The starting design was a 126-residue nanobody modelled against a DUF2093 domain-containing protein from Hyphomicrobiales.

Target sequence: MNRHEDNFNGNKAELVYGDGEYHVVRRGSYVLCTVTGERILLEDLRYWHADRQEPYVDAAAALKRELELMASK

Starting nanobody: QVQLQESGGGLVMTGGSLRLSCAVSGRTSSIDVVAWFRQAPGKEREFVSGMTPSNGTTYSADSVKDRFTISRDKTKNTVYLQMNSLKPEDTAVYYCAAAKIRWRNGYSPIIEFDYWGQGTQVTVSS

The two are predicted to dock like this:
């Protein structure tokens, strides 16, 4: 019996991001990076923007997002 | 620790072009972003264009993205702003600025432009 790839760790989570913390609204194992679309396991999630409710896979993605927003003003 | 020197401003006719230069010196290894800002009389300073020197990625404000191009000469530590199809609305003092990125776990990065040049005047006449 093959395990479905999504069975790794369940469903996409829904989080509410605050400054330095987040709260789980719907249980799951991952979120998607706003910039790259990559899956971010909750245990690996380190970077987000609270006011925009955006998670990022790594520091580089977070930086790219900030620069893109400066350009759009 | 970082010094920025703009040059290349001046008077130009509508439809004309100018190239601004920003010479970057000092402890440049601590700089994550170089950007151009401008301030017209009576208005707030606004972002024009920026880049990340480490990989060359560039960004421009929507109002100028079709006309202005930021670039870098890696051998001279100089950042340029090529301004084409200039309009009277582009009249402003143009500033080169540099920022370090501060990283905090569980937060968005903070971009603080701590280093500024003295500015160069661009005047676009009808």
């Amino acid at each position: 019996m093959n395990r479905h790839e999504d069975n790794f760790n369940g469903n996409k989570a829904e989080l509410v991001y605050g400054d330095g913390e987040y709260h789980v609204v719907r249980r799951g194992s991952y979120v998607l990076c706003t910039v790259t679309g990559e899956r971010i396991l909750l245990e690996d999630l380190r970077y987000w923007h609270a006011d925009r409710q955006e998670p990022y896979v790594d520091a580089a993605a977070a930086l790219k997002r900030e620069l893109e927003l400066m350009a759009s003003k | 620790q970082v010094q920025l020197q703009e040059s290349g401003g001046g008077l130009v006719m509508t439809g004309g072009s100018l190239r601004l230069s920003c010479a970057v010196s000092g402890r440049t290894s601590s700089i994550d972003v170089v950007a151009w800002f401008r301030q017209a009389p009576g208005k707030e300073r606004e972002f024009v264009s920026g880049m990340t020197p480490s990989n060359g990625t560039t960004y421009s404000a929507d109002s100028v993205k079709d006309r202005f191009t930021i670039s870098r000469d890696k051998t001279k530590n100089t950042v340029y702003l090529q301004m084409n199809s200039l309009k009277p609305e582009d009249t402003a003092v143009y500033y080169c600025a540099a920022a370090k990125i501060r990283w905090r776990n569980g937060y968005s990065p903070i971009i603080e432009f701590d280093y500024w040049g003295q500015g160069t005047q661009v005047t676009v006449s009808s």

Residues are numbered sequentially along each chain, not by an antibody scheme. All structures and binding effects described here came from a prediction model, not from experiments.

The nanobody sat mainly on its CDR3. Binder residues 105 to 108 lay along target loops containing D19, G20 and R46 to H49, with G106 and S108 making backbone hydrogen bonds. Binder W103 lay against target Y47, A59 and L63, while I101, P109, I111 and F113 covered a helical stretch of the target from A62 to M70. Outside CDR3, binder Y59 touched target K64 and L67, and framework residue F47 rested on target M70 and A71.

## Variant 1: Y107S

Y107S, in CDR3, was predicted to be neutral. The tyrosine had rested on target D19 and G20, whereas the small serine only grazed D19 and R46 to W48. The ring apparently contributed little, and the starting design remained the parent sequence.

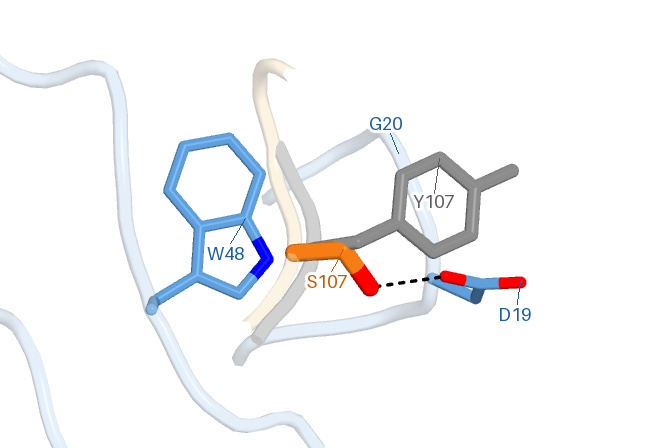
Y107S beside target D19, G20 and W48, with the old side chain in gray, the new one in orange and target residues in blue. Throughout, dashed lines are the polar contacts of just the one model drawn; the text counts only contacts that most of the models share.

## Variant 2: Y107R

With Y107R, predicted affinity increased. Arginine lay against target G20 and W48, hydrogen-bonded to the R46 backbone and paired its own backbone with that of W48, although it came near the like charge of R46. Binder G106 and S108 gave up some backbone hydrogen bonds, but binder R104 gained a salt bridge to target D19 and T52 reached target L63. The benefit may have come from this wider rearrangement as much as from the arginine itself. Y107R was carried forward.

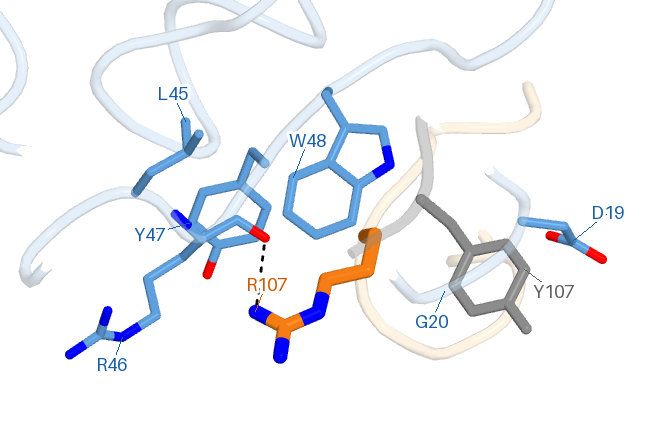
Y107R with target D19, G20 and L45 to W48.

## Variant 3: F113Y

F113Y made the nanobody far less likely to bind, by the model. This CDR3 phenylalanine had lain against target M70, and with tyrosine the complex could not be placed reliably. An added hydroxyl may be costly in a nonpolar contact, though no dependable structure was available to check this. The parent sequence was kept.

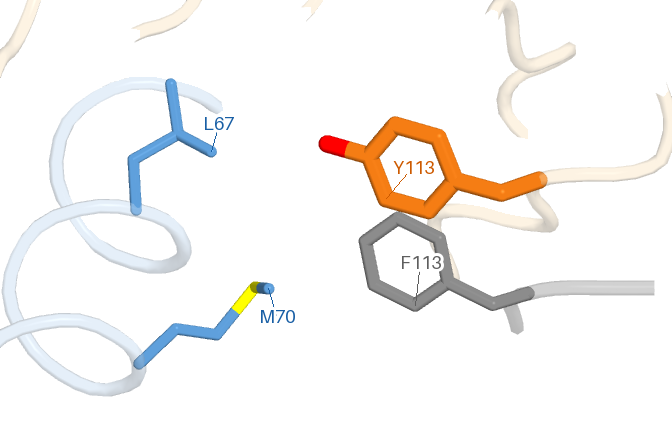
F113Y near target L67 and M70.

## Variant 4: T52L

The CDR2 change T52L was predicted to be harmless, but no improvement. Threonine and leucine both touched target L63, so a larger, more hydrophobic side chain seemed to add nothing there. Threonine stayed.

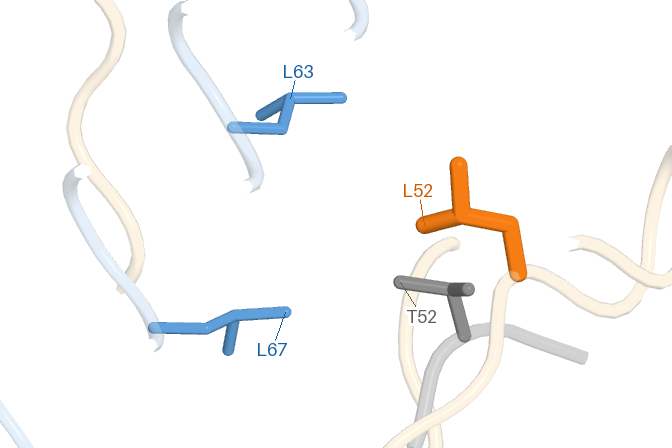
T52L alongside target L63 and L67.

## Variant 5: R104Y

The R104Y variant was predicted to bind worse. In the parent sequence, this CDR3 arginine touched target D19 and formed a salt bridge with it. Tyrosine cannot supply that positive charge, which was a plausible cause, but the variant's placement was too uncertain to interpret. It was dropped.

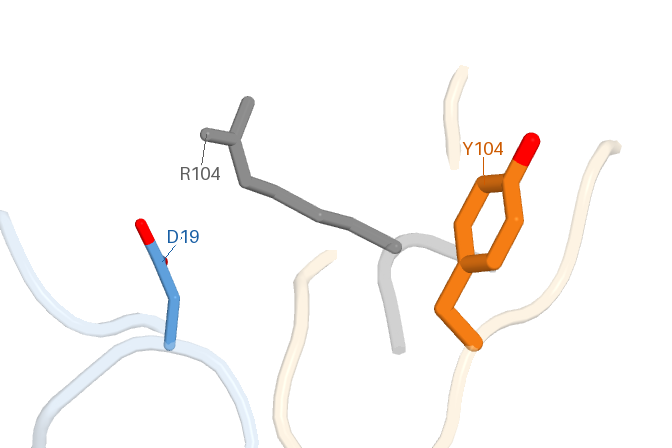
R104Y and target D19.

## Variant 6: S108Y

S108Y, also in CDR3, left predicted affinity about the same. Serine had hydrogen-bonded to the backbone of target W48, while tyrosine lay against W48 and H49 instead. Binder R107 was also no longer close to the charge of target R46. These gains and losses may have cancelled out, and the change was not adopted.

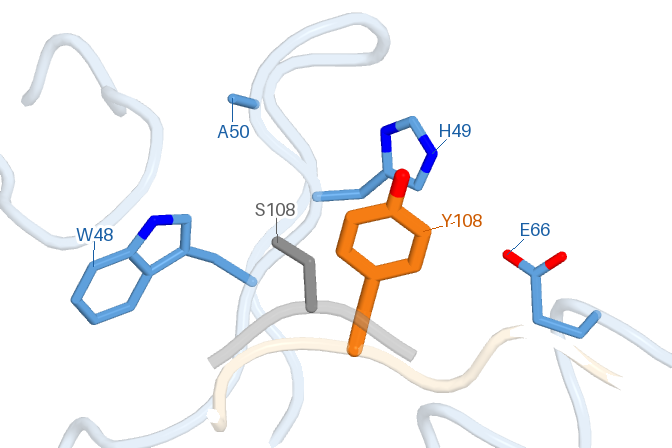
S108Y among target W48, H49, A50 and E66.

## Variant 7: R107K

R107K was predicted to be neutral. Lysine kept the contacts with target G20 and W48 and the backbone pairing with W48, but had neither the hydrogen bond to the R46 backbone nor the close approach to its charge. Since both basic residues served, and tyrosine and serine had done less well, a long, positive side chain seemed to matter more than that particular bond. Arginine was retained.

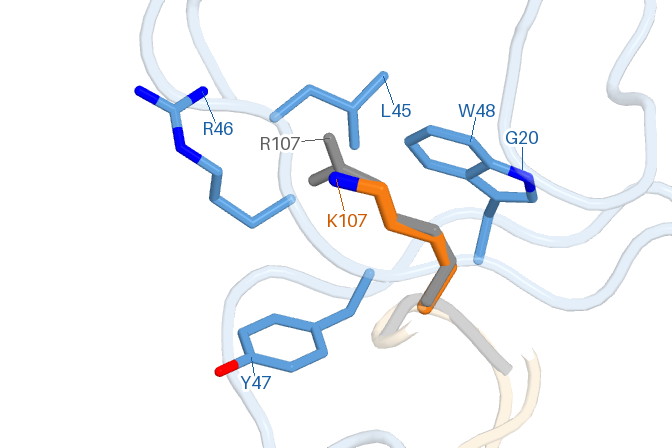
R107K with target G20 and L45 to W48.

## Variant 8: P109W

Predicted affinity decreased with P109W. The CDR3 proline had nestled against target A62 and E66, and the tryptophan variant yielded no trustworthy binding arrangement. Proline is compact and restrains the backbone, so the replacement may have both crowded the target helix and loosened the binder loop. The parent sequence stood.

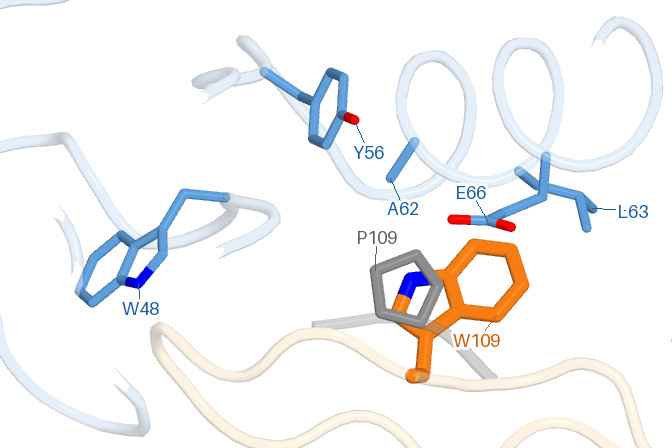
P109W surrounded by target W48, Y56, A62, L63 and E66.

## Variant 9: Y59R

Y59R, in CDR2, was predicted to be beneficial. Tyrosine had touched target K64, L67 and E68. Arginine kept the contacts with L67 and E68 and added a salt bridge to E68, probably suiting this spot because its hydrocarbon stem can lie on a leucine while its tip meets an acid. Binder P109 also gained contacts with target H49 and Y56, while I111 lost touch with target L67. This variant became the parent sequence, now carrying Y107R+Y59R.

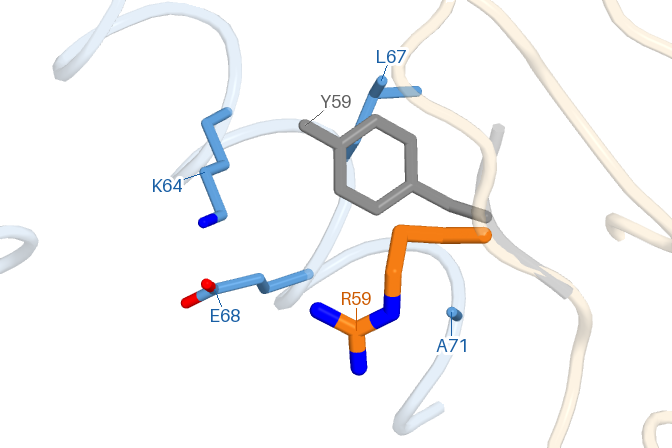
Y59R beside target K64, L67, E68 and A71.

## Variant 10: G50N

The CDR2 change G50N was predicted to be strongly deleterious. Glycine had only brushed target L67, and asparagine did little more with L67 and M70. The neighbours shifted, however: binder V33 moved from target L63 to L67, I111 regained L67, T52 lost L63, and P109 lost target H49. There may have been too little room for a polar side chain beside this hydrophobic surface. Glycine was kept.

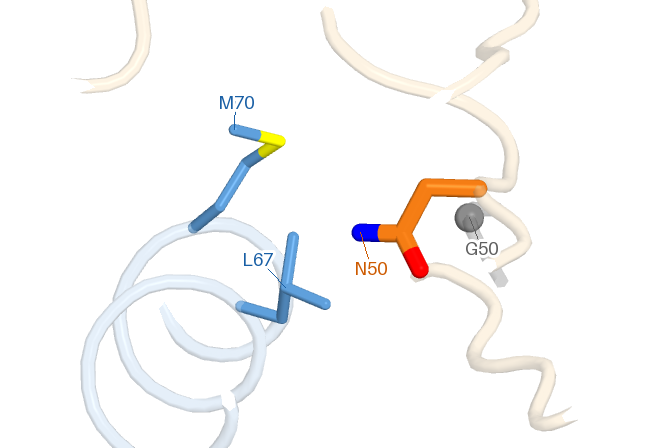
G50N near target L67 and M70.

## Variant 11: N105R

With N105R in CDR3, the nanobody was predicted to bind much worse. Asparagine had rested on target D19, but arginine ended up near the positive charge of target R46. Binder R104 lost its salt bridge to D19, R107 lost its G20 contact and its bond to the R46 backbone, and binder R59 came close to target K64. New contacts from binder G106 and S108 did not compensate. Charge repulsion probably unsettled the loop, and the change was discarded.

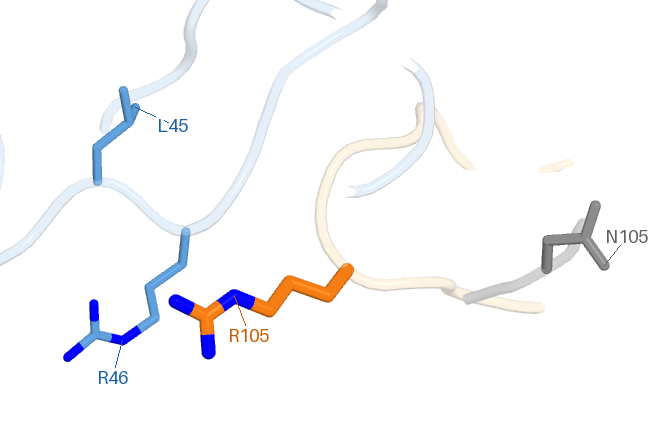
N105R with target L45 and R46, the old binder laid onto the new pose.

## Variant 12: R104F

R104F was predicted to be very harmful. Phenylalanine made no consistent contact with the target, so the salt bridge to D19 disappeared. Binder R107 also lost its contact with target G20 and its backbone pairing with W48. Both aromatic replacements had now done worse than arginine, suggesting that the charge pair helped anchor this part of CDR3. R104 stayed.

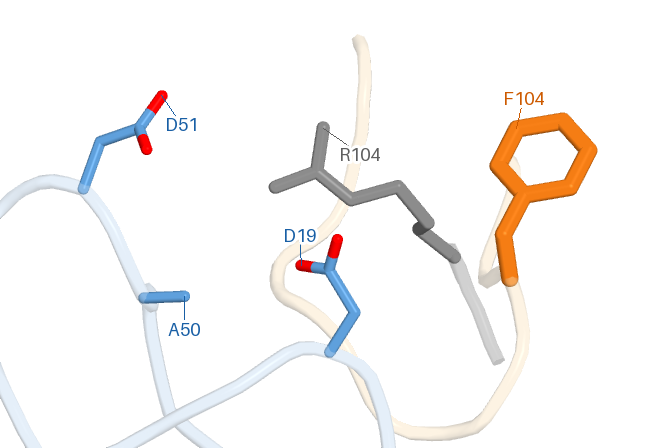
R104F near target D19, A50 and D51.

## Variant 13: G106Y

Predicted affinity decreased sharply with G106Y. This CDR3 glycine had only skimmed target R46 and Y47, and tyrosine merely skimmed G20. Yet the salt bridge from binder R104 to target D19 vanished, as did the bond from binder S108 to the target W48 backbone. Glycine can adopt backbone angles that other residues resist, so it may have let its neighbours reach their partners. The parent sequence was unchanged.

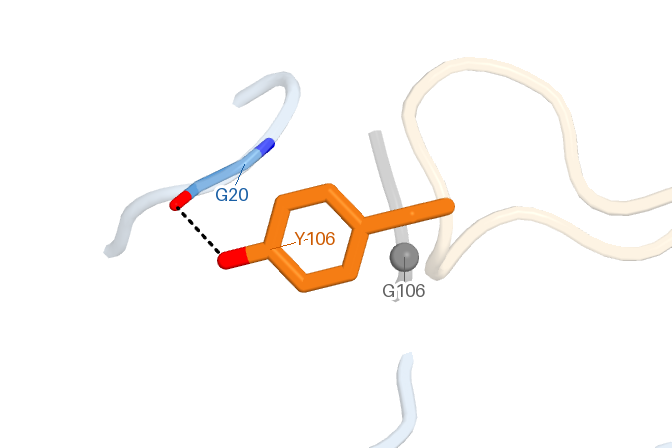
G106Y and target G20.

## Variant 14: S108Q

By the model, the S108Q variant was about as likely to bind as the parent sequence. Glutamine traded serine's bond to the target W48 backbone for one to the A50 backbone, and it touched H49. Meanwhile, binder R107 lost target G20 and P109 lost H49. The exchange appeared roughly even and was not carried forward.

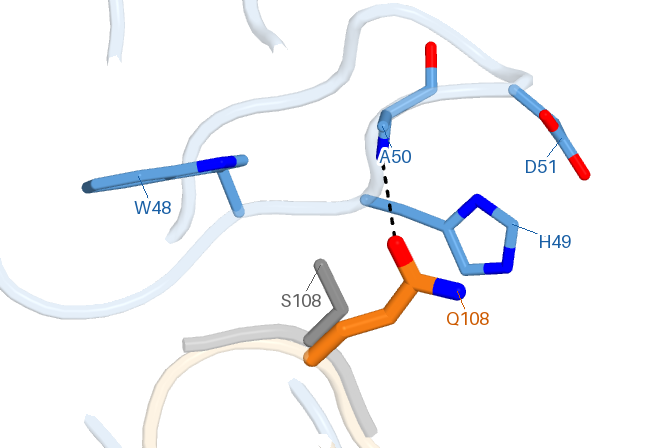
S108Q along target W48, H49, A50 and D51.

## Variant 15: S108F

S108F was predicted to be harmful. Phenylalanine touched target H49, R52 and E66 but could not replace serine's hydrogen bond, and binder W103 and R107 lost their contacts with target A62 and G20, respectively. Bulk alone was an unlikely explanation, since tyrosine had been tolerated, albeit in an earlier parent sequence. The lack of any polar group may have mattered. Serine was retained.

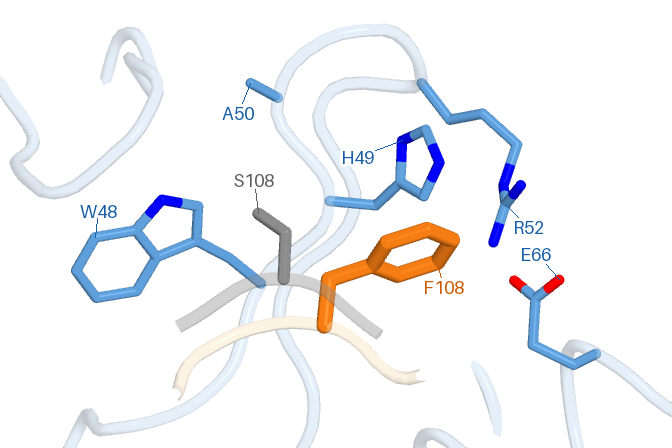
S108F among target W48, H49, A50, R52 and E66.

## Variant 16: I111G

I111G left the nanobody much less likely to bind, by the model. The CDR3 isoleucine had lain against target L63 and E66, and without it no reliable pose emerged. Glycine presumably removed hydrophobic cover from the target helix and made the loop more flexible. The change was rejected.

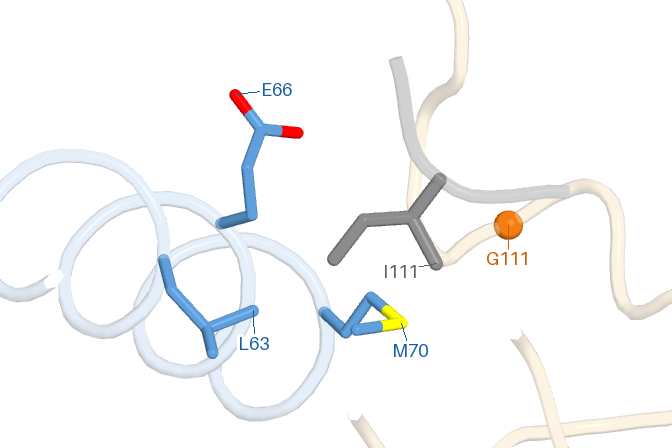
I111G with target L63, E66 and M70, the variant laid onto the earlier design's pose.

## Variant 17: S108T

With S108T, predicted affinity increased greatly. Threonine kept serine's hydrogen bond to the target W48 backbone and added a backbone-to-backbone bond with W48, a bond to the A50 backbone and contact with H49. Binder R107 was also no longer close to the charge of target R46, though that had happened without benefit in the tyrosine and phenylalanine variants. Threonine probably succeeded by keeping a hydroxyl near the main chain while its branched shape steadied the loop, a combination the other residues tried here lacked. The change was kept.

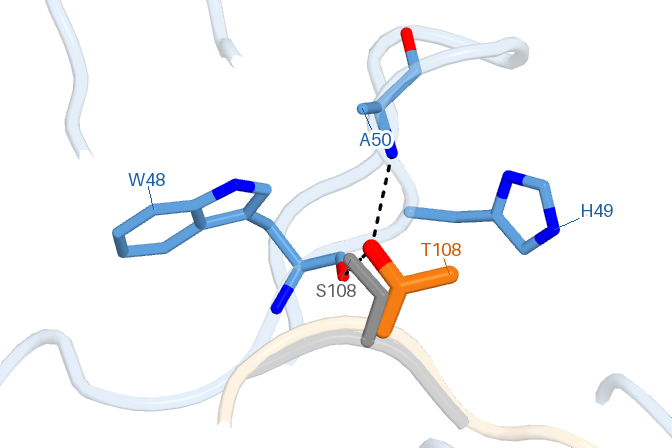
S108T against target W48, H49 and A50.

## The resulting design

The best design overall carried Y59R+Y107R+S108T and was predicted to bind far better than the starting nanobody.

Final sequence: QVQLQESGGGLVMTGGSLRLSCAVSGRTSSIDVVAWFRQAPGKEREFVSGMTPSNGTTRSADSVKDRFTISRDKTKNTVYLQMNSLKPEDTAVYYCAAAKIRWRNGRTPIIEFDYWGQGTQVTVSS

Its interface was modelled with confidence. Binder R104 formed salt bridges with target D19 and D51, and N105 hydrogen-bonded to the D19 backbone. Binder R59 still touched target L67 and E68, although its salt bridge was not evident in this last structure.

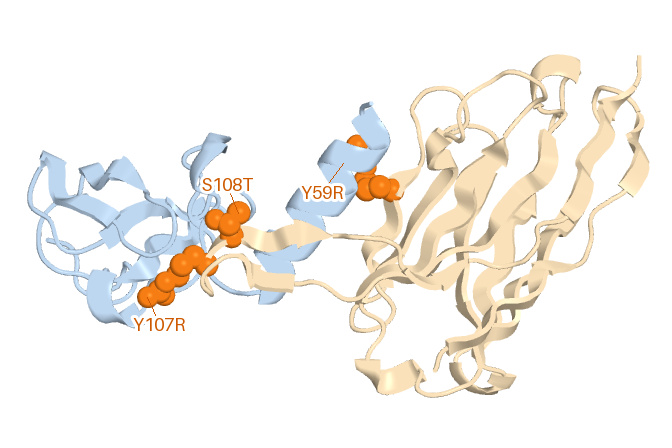
The whole final complex, with the target in pale blue, the binder in pale orange and side chains that differ from the start as orange spheres.

## What this target wants

Along the target's loops, the predictions favored a CDR3 that paired charges and hydrogen-bonded to exposed backbone. That meant arginine at binder position 104 for target D19 and D51, arginine or lysine at 107 against G20 and W48, and threonine at 108 for the W48 and A50 backbone. Between them, N105 and G106 were best left as they were.

On the target's helical surface, the predictions favored keeping the nonpolar binder residues P109, I111 and F113, which together covered A62, E66 and M70. Binder V33, F47, I101 and W103 also contacted this surface but were never varied. Arginine was preferred to tyrosine at binder position 59, beside target L67 and E68, while position 52 accepted threonine or leucine.

The changes to avoid, by these predictions, were aromatic residues at binder position 104, an extra positive charge at 105 near target R46, phenylalanine at 108, a bulky ring at 109, loss of the side chain at 111 and a hydroxyl on the ring at 113. The model also favored keeping binder glycines 50 and 106, which hardly touched the target yet were costly to replace.